# A nanobody against a ribonuclease P protein

The target is the protein component of ribonuclease P, the enzyme that trims precursor tRNAs, from an unclassified Parcubacteria organism.

Target sequence: MLFVLSKTHRLKKKEIENVFKKGRTYRGNFLILKIKKNSLSLSRWSFIVPLSTPRTIVKRNKLKRQLRENLRKKLKIIKPGFDGIILSLPAAFIKKYWEVDKEIDKLLRLANIYE

The binder is a 125-residue nanobody, numbered sequentially rather than by an antibody scheme.

Starting sequence: QVQLVESGGGSVQAGGSLRLSCAASGTVGFIYSYGWFRQAPGKEREGVAALRRRDGKTYYADSVKGRFTVSLDNAKNTVYLQMNSLKPEDTALYYCAAKNFETSLYLAPYFYIYWGQGTQVTVSA

The predicted pose of the binder on its target:
Amino acid sequence: MLFVLSKTHRLKKKEIENVFKKGRTYRGNFLILKIKKNSLSLSRWSFIVPLSTPRTIVKRNKLKRQLRENLRKKLKIIKPGFDGIILSLPAAFIKKYWEVDKEIDKLLRLANIYE
Amino acid sequence: QVQLVESGGGSVQAGGSLRLSCAASGTVGFIYSYGWFRQAPGKEREGVAALRRRDGKTYYADSVKGRFTVSLDNAKNTVYLQMNSLKPEDTALYYCAAKNFETSLYLAPYFYIYWGQGTQVTVSA
Repeated sequence: MLFVLSKTHRLKKKEIENVFKKGRTYRGNFLILKIKKNSLSLSRWSFIVPLSTPRTIVKRNKLKRQLRENLRKKLKIIKPGFDGIILSLPAAFIKKYWEVDKEIDKLLRLANIYE
Repeated sequence: QVQLVESGGGSVQAGGSLRLSCAASGTVGFIYSYGWFRQAPGKEREGVAALRRRDGKTYYADSVKGRFTVSLDNAKNTVYLQMNSLKPEDTALYYCAAKNFETSLYLAPYFYIYWGQGTQVTVSA
């Protein structure tokens, strides 16, 4: 399926650490965006949905897929050359698709990374 | 959301002791670790001590090992920093912080997402 994030659009552990250390942070109501310029011709992404009590792995994986799919649909209108992390807060687990979409859109606009 | 409120700061003579408290409230069940950080005037914020919530494992900066002890009261959701044998170089604004995801770097401030407003510790010669 052409609409899933490819391997080249994914951050690895070292790159995730660099975004945390040197990136800019944009805080929403239930998501946090961390963003850093890279030296590539494309943008790379990671999605962190912390697993903690009382949530199950199934619910965590469902939210992670929802975040990934939402971001994938926006890739063509996002400026290239950024490494980004979307980190969920506990309230994200009870949000509907349109609420997640609205918050991601707000965070991307705040970071000024739309074309 | 998580709120953190520090208390117990103050002035003490070198060799003295202080105990800092950090009351955590909100969605505290999602906290992976707590950390204590400090910032002296003109210096960068540095990690002092941290505690992993699930098993109570502790981590300390070399400069405070053997003098400081971090602990957690799970029933009260309160993190403590017992500071013994205080030195003038321990003078700083002390912050409580928390993070809700796993990392191997427990004393790195850039991994912490919830922060208190800080409590001042002053150690006079």

The site on the target includes a helix bearing E17, F20 and K21, strands bearing I48 and L87, and loops around P50 and L89. All structures and binding outcomes here are computed rather than measured. Each round is compared with the baseline, the best design so far.

## Round 1: G29H + T103F

The pair outperforms the starting design in silico and becomes the baseline. In CDR3, T103 has no steady partner, whereas F103 rests against target K13, I16 and E17. In CDR1, position 29 only grazes the target before and after, while neighbouring F30 gains target F93. The new aromatic surface is the likelier contributor, but neither substitution is tested alone.

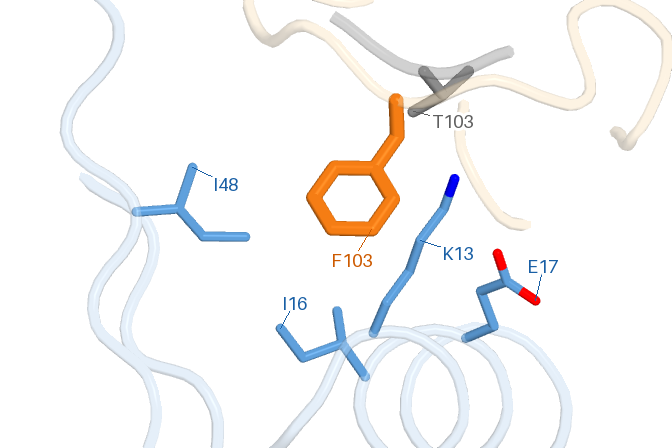
T103F beside target K13, I16, E17 and I48, with the old side chain gray, the new one orange and target residues blue. Dashes in these pictures mark polar contacts in a single prediction; some don't hold up in repeat predictions, and the text doesn't count them.

## Round 2: N100F

This substitution is predicted to be advantageous and is kept. CDR3 position 100 trades contact with target P50 for contact with P90, whose ring suits a flat, nonpolar partner. Its neighbours shift too: binder F101 leaves target F20 and gains V49 and P50, and binder E102 reaches L51. The benefit may involve the seating of the whole loop.

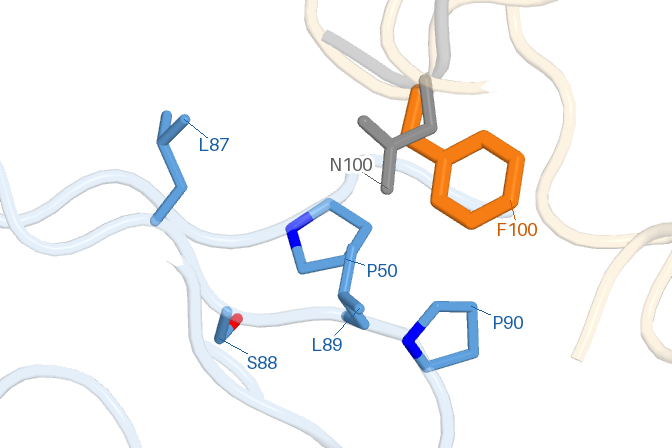
N100F with target P50, L87, S88, L89 and P90.

## Round 3: Y110K

The variant comes out behind in the prediction and is dropped. In CDR3, Y110 lies against target F20 and K21, but lysine keeps only K21. Losing an aromatic pairing and bringing two positive charges together could both contribute.

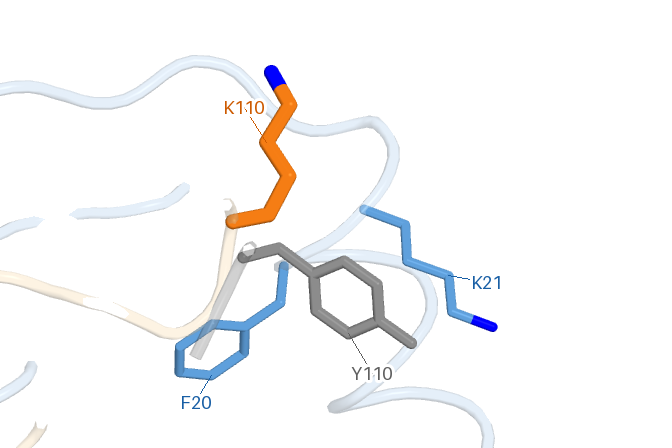
Y110K with target F20 and K21.

## Round 4: H29S + F100G

Together these underperform in silico, so the baseline stands. Binder H29, which now makes a backbone hydrogen bond to target S52, gives way to a serine that only brushes it. G100 loses target P90, and the contacts gained by binder F101 and E102 in round 2 disappear. Removing the ring plausibly unseats CDR3, although the two effects cannot be separated.

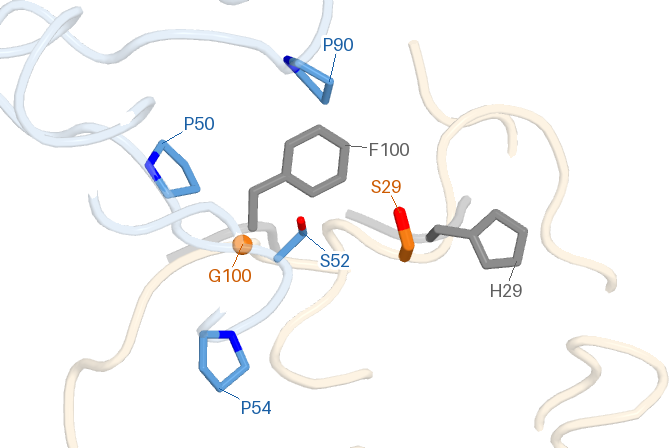
H29S + F100G with target P50, S52, P54 and P90.

## Round 5: E102L + F111Y

The prediction is essentially unchanged, and neither CDR3 substitution is kept. Leucine at 102 meets target L51 just as glutamate does, suggesting that the charge matters little. Y111 retains target F20 but gives up E17.

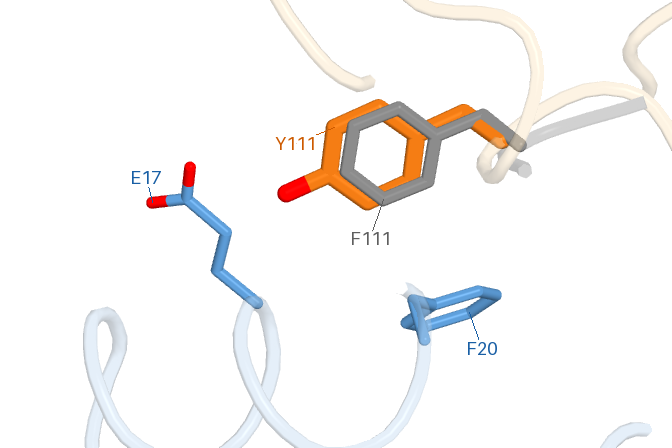
F111Y with target E17 and F20.

## Round 6: F30I + Y32Q

This CDR1 pair is predicted to be damaging and is discarded. Binder F30 spans target P50, S52, P90 and F93, while the smaller isoleucine reaches only P90. Glutamine at 32 loses the tyrosine's contact with target L51, and several CDR3 contacts go too. Reduced aromatic coverage is a likely cause, though the cost cannot be assigned to either position.

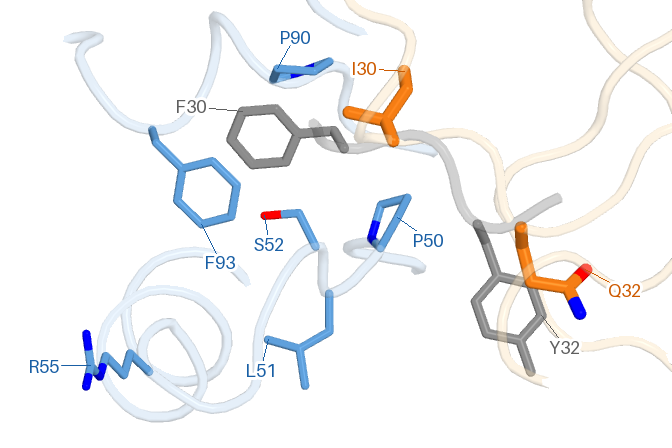
F30I + Y32Q with target P50, L51, S52, P90 and F93.

## Round 7: F100D

Aspartate falls far behind in the prediction and is rejected. Where binder F100 rests on target P90, the variant yields no reliable bound arrangement, so its contacts cannot be read. A carboxylate would probably be costly to strip of water in this nonpolar setting.

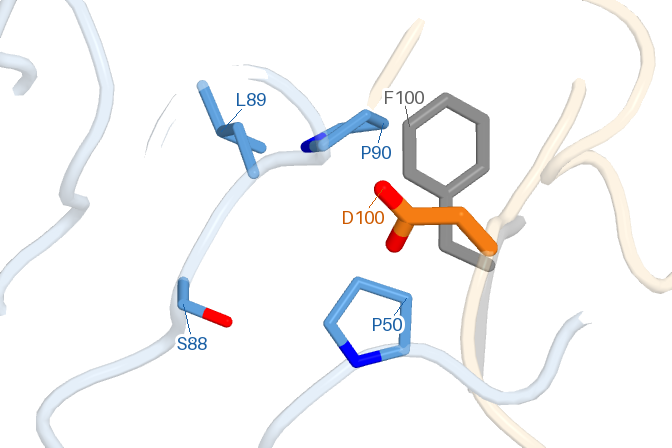
F100D, laid onto the earlier design's pose, with target P50, S88, L89 and P90.

## Round 8: F30Y

Tyrosine is predicted to be tolerated, with no clear gain, and F30 stays. Binder Y30 keeps target P50, P90 and F93 and loses only S52. The shared ring appears to do most of the work.

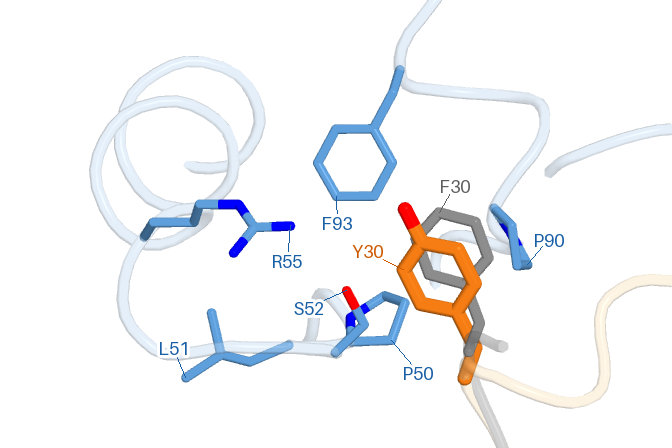
F30Y with target P50, L51, S52, P90 and F93.

## Round 9: F101Y

The variant comes out ahead in the prediction and becomes the baseline. This CDR3 ring remains against target I48, V49, P50 and L87, and the tyrosine adds a hydrogen bond to the backbone of S88. The hydroxyl probably helps because it finds a polar partner without sacrificing hydrophobic contact.

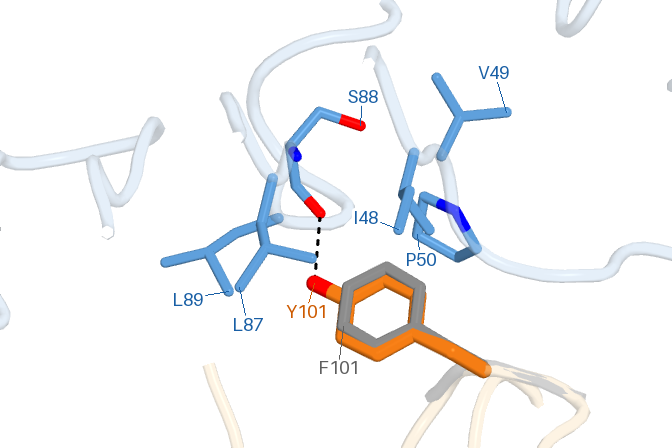
F101Y with target I48, V49, P50, L87, S88 and L89.

## Round 10: I113W + Y114L

These CDR3 substitutions underperform by a wide margin in silico and are dropped. W113 keeps the isoleucine's contact with target I32 and backbone hydrogen bond to R27, and adds F20 and L87. However, L114 loses the tyrosine's contact with target L89. Binder Y32 also leaves target L51, and a backbone hydrogen bond between binder F100 and L51 breaks. The bulky tryptophan may displace the loops, but the loss of Y114 could also be responsible.

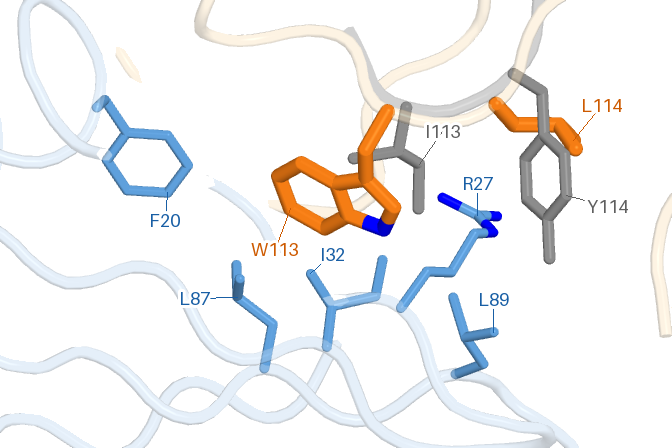
I113W + Y114L with target F20, R27, I32, L87 and L89.

## Round 11: F30Y

Tried again with binder Y101 present, this substitution comes out level in the prediction and is not adopted. Y30 adds target P50 and S52 to the P90 and F93 contacts of F30, while binder Y114 loses target L89. Either ring seems to serve.

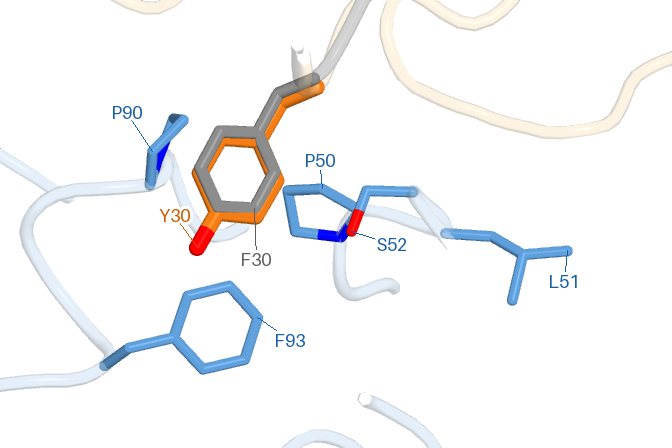
F30Y with target P50, L51, S52, P90 and F93.

## Round 12: F100S

Serine is predicted to be damaging, and F100 is retained. Binder S100 preserves the main-chain hydrogen bond with target L51 but touches neither P50 nor P90. With asparagine, glycine and aspartate also trailing, this points to the value of a large nonpolar side chain.

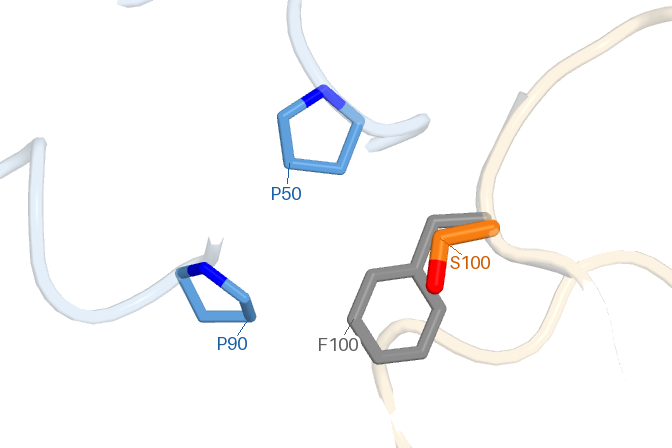
F100S with target P50 and P90.

## Round 13: Y101N

The prediction puts asparagine far behind, and the baseline holds. Binder Y101's hydrophobic contacts and its bond to target S88 give way to glancing contact with F20 and I48. Binder Y32, F100 and E102 also lose their interactions with target L51. Asparagine can form hydrogen bonds, but it seems too short and polar to anchor the loop.

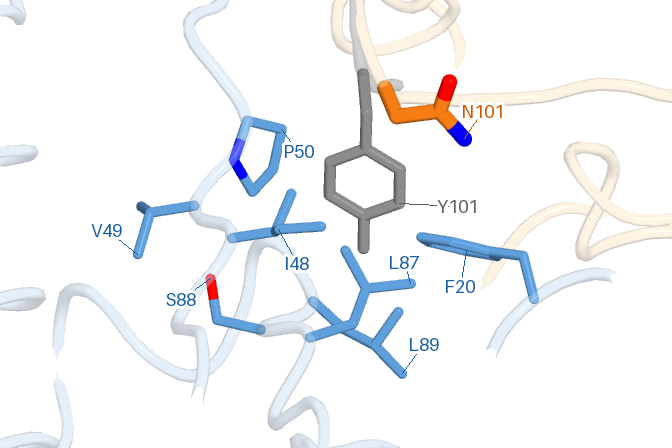
Y101N with target F20, I48, V49, P50, L87 and S88.

## Round 14: F103Y

This variant underperforms in silico and is set aside. Binder F103 by now sits against target F20 and I48, and tyrosine keeps both while adding I16. The contacts do not readily explain the decline. One possibility is that this hydroxyl, unlike the one at binder position 101, enters nonpolar surroundings without a partner.

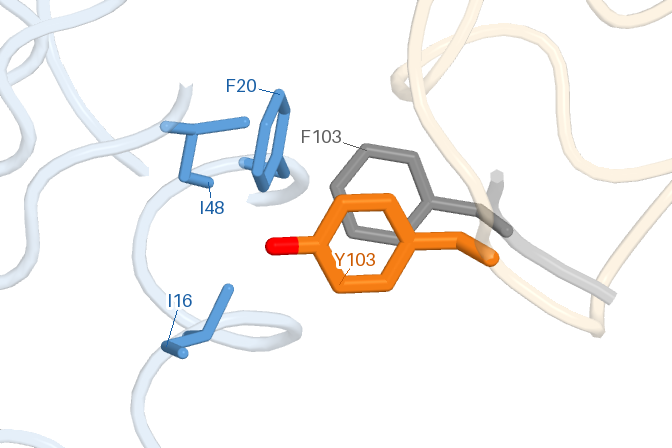
F103Y with target I16, F20 and I48.

## Round 15: L105K

Lysine outperforms leucine in silico and is carried forward. In CDR3, L105 has no lasting target contact, whereas K105 lies against target E17 and forms a salt bridge with it. Binder F30 also gains target T53, and binder Y114 loses L89. Charge pairing is the likeliest source of the benefit.

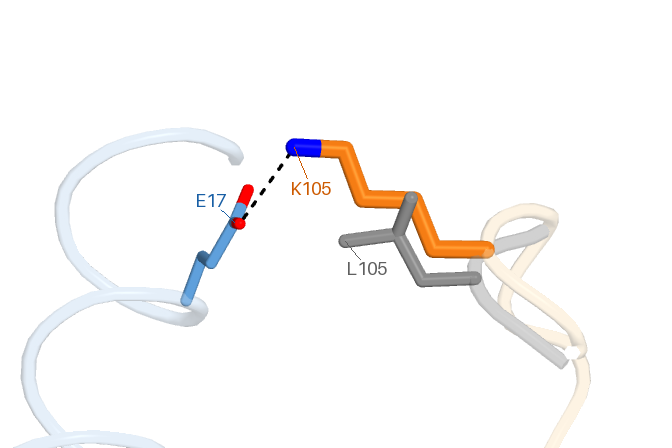
L105K with target E17.

## Round 16: Y106F

The substitution is predicted to be tolerated but brings no clear advantage, so Y106 stays. Neither ring at this CDR3 position makes steady contact with the target, which probably explains the indifference.

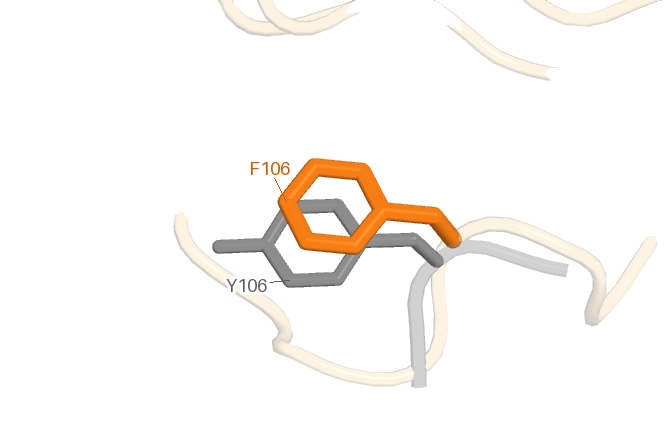
Y106F, with no target residue close enough to be drawn.

## Round 17: P109D

Aspartate comes out about even in the prediction and is not kept. Neither residue at this CDR3 position engages the target consistently, and the loop apparently copes without proline's rigidity.

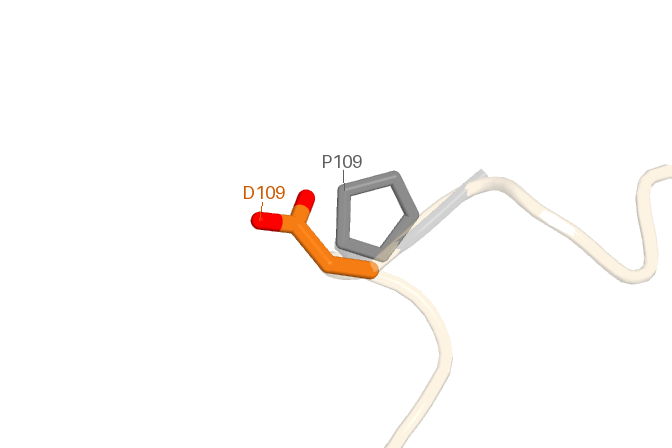
P109D, with no target residue close enough to be drawn.

## The final design

The best design is that of round 15, carrying G29H + N100F + F101Y + T103F + L105K. It far outperforms the starting nanobody in silico, and its interface is predicted with confidence.

Final sequence: QVQLVESGGGSVQAGGSLRLSCAASGTVHFIYSYGWFRQAPGKEREGVAALRRRDGKTYYADSVKGRFTVSLDNAKNTVYLQMNSLKPEDTALYYCAAKFYEFSKYLAPYFYIYWGQGTQVTVSA

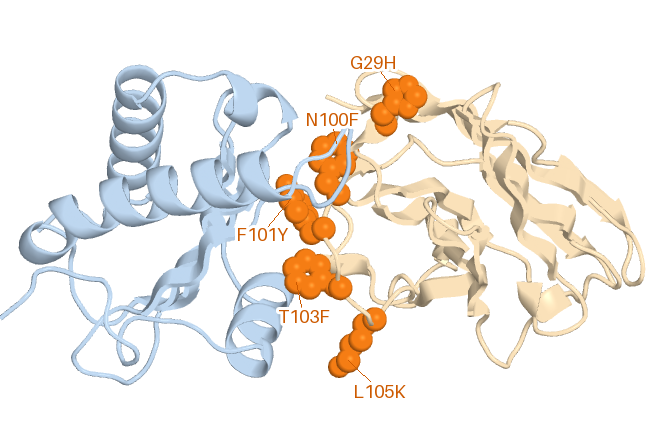
The final complex, with the target pale blue, the binder pale orange and side chains that differ from the start as orange spheres.

## What this target wants

The predictions favor aromatic side chains over the target's nonpolar surface. Binder position 101 does best as tyrosine, covering target I48, V49, P50 and L87 while bonding to the S88 backbone. Phenylalanine is preferred at binder position 100, against target L89 and P90, and at 103, against F20 and I48. Binder position 30 accepts phenylalanine or tyrosine over target P90 and F93. Along the target helix, the predictions favor binder Y110 against F20 and K21, and a lysine at 105 paired with E17.

They disfavor small or acidic residues at binder position 100, asparagine at 101, tyrosine at 103 and lysine at 110. The combinations F30I + Y32Q and I113W + Y114L are also predicted to be costly, while the changes tried at 102, 106, 109 and 111 make little difference. Extra contact alone is no guarantee of a better prediction, and added polar groups fare best where the target offers them a partner.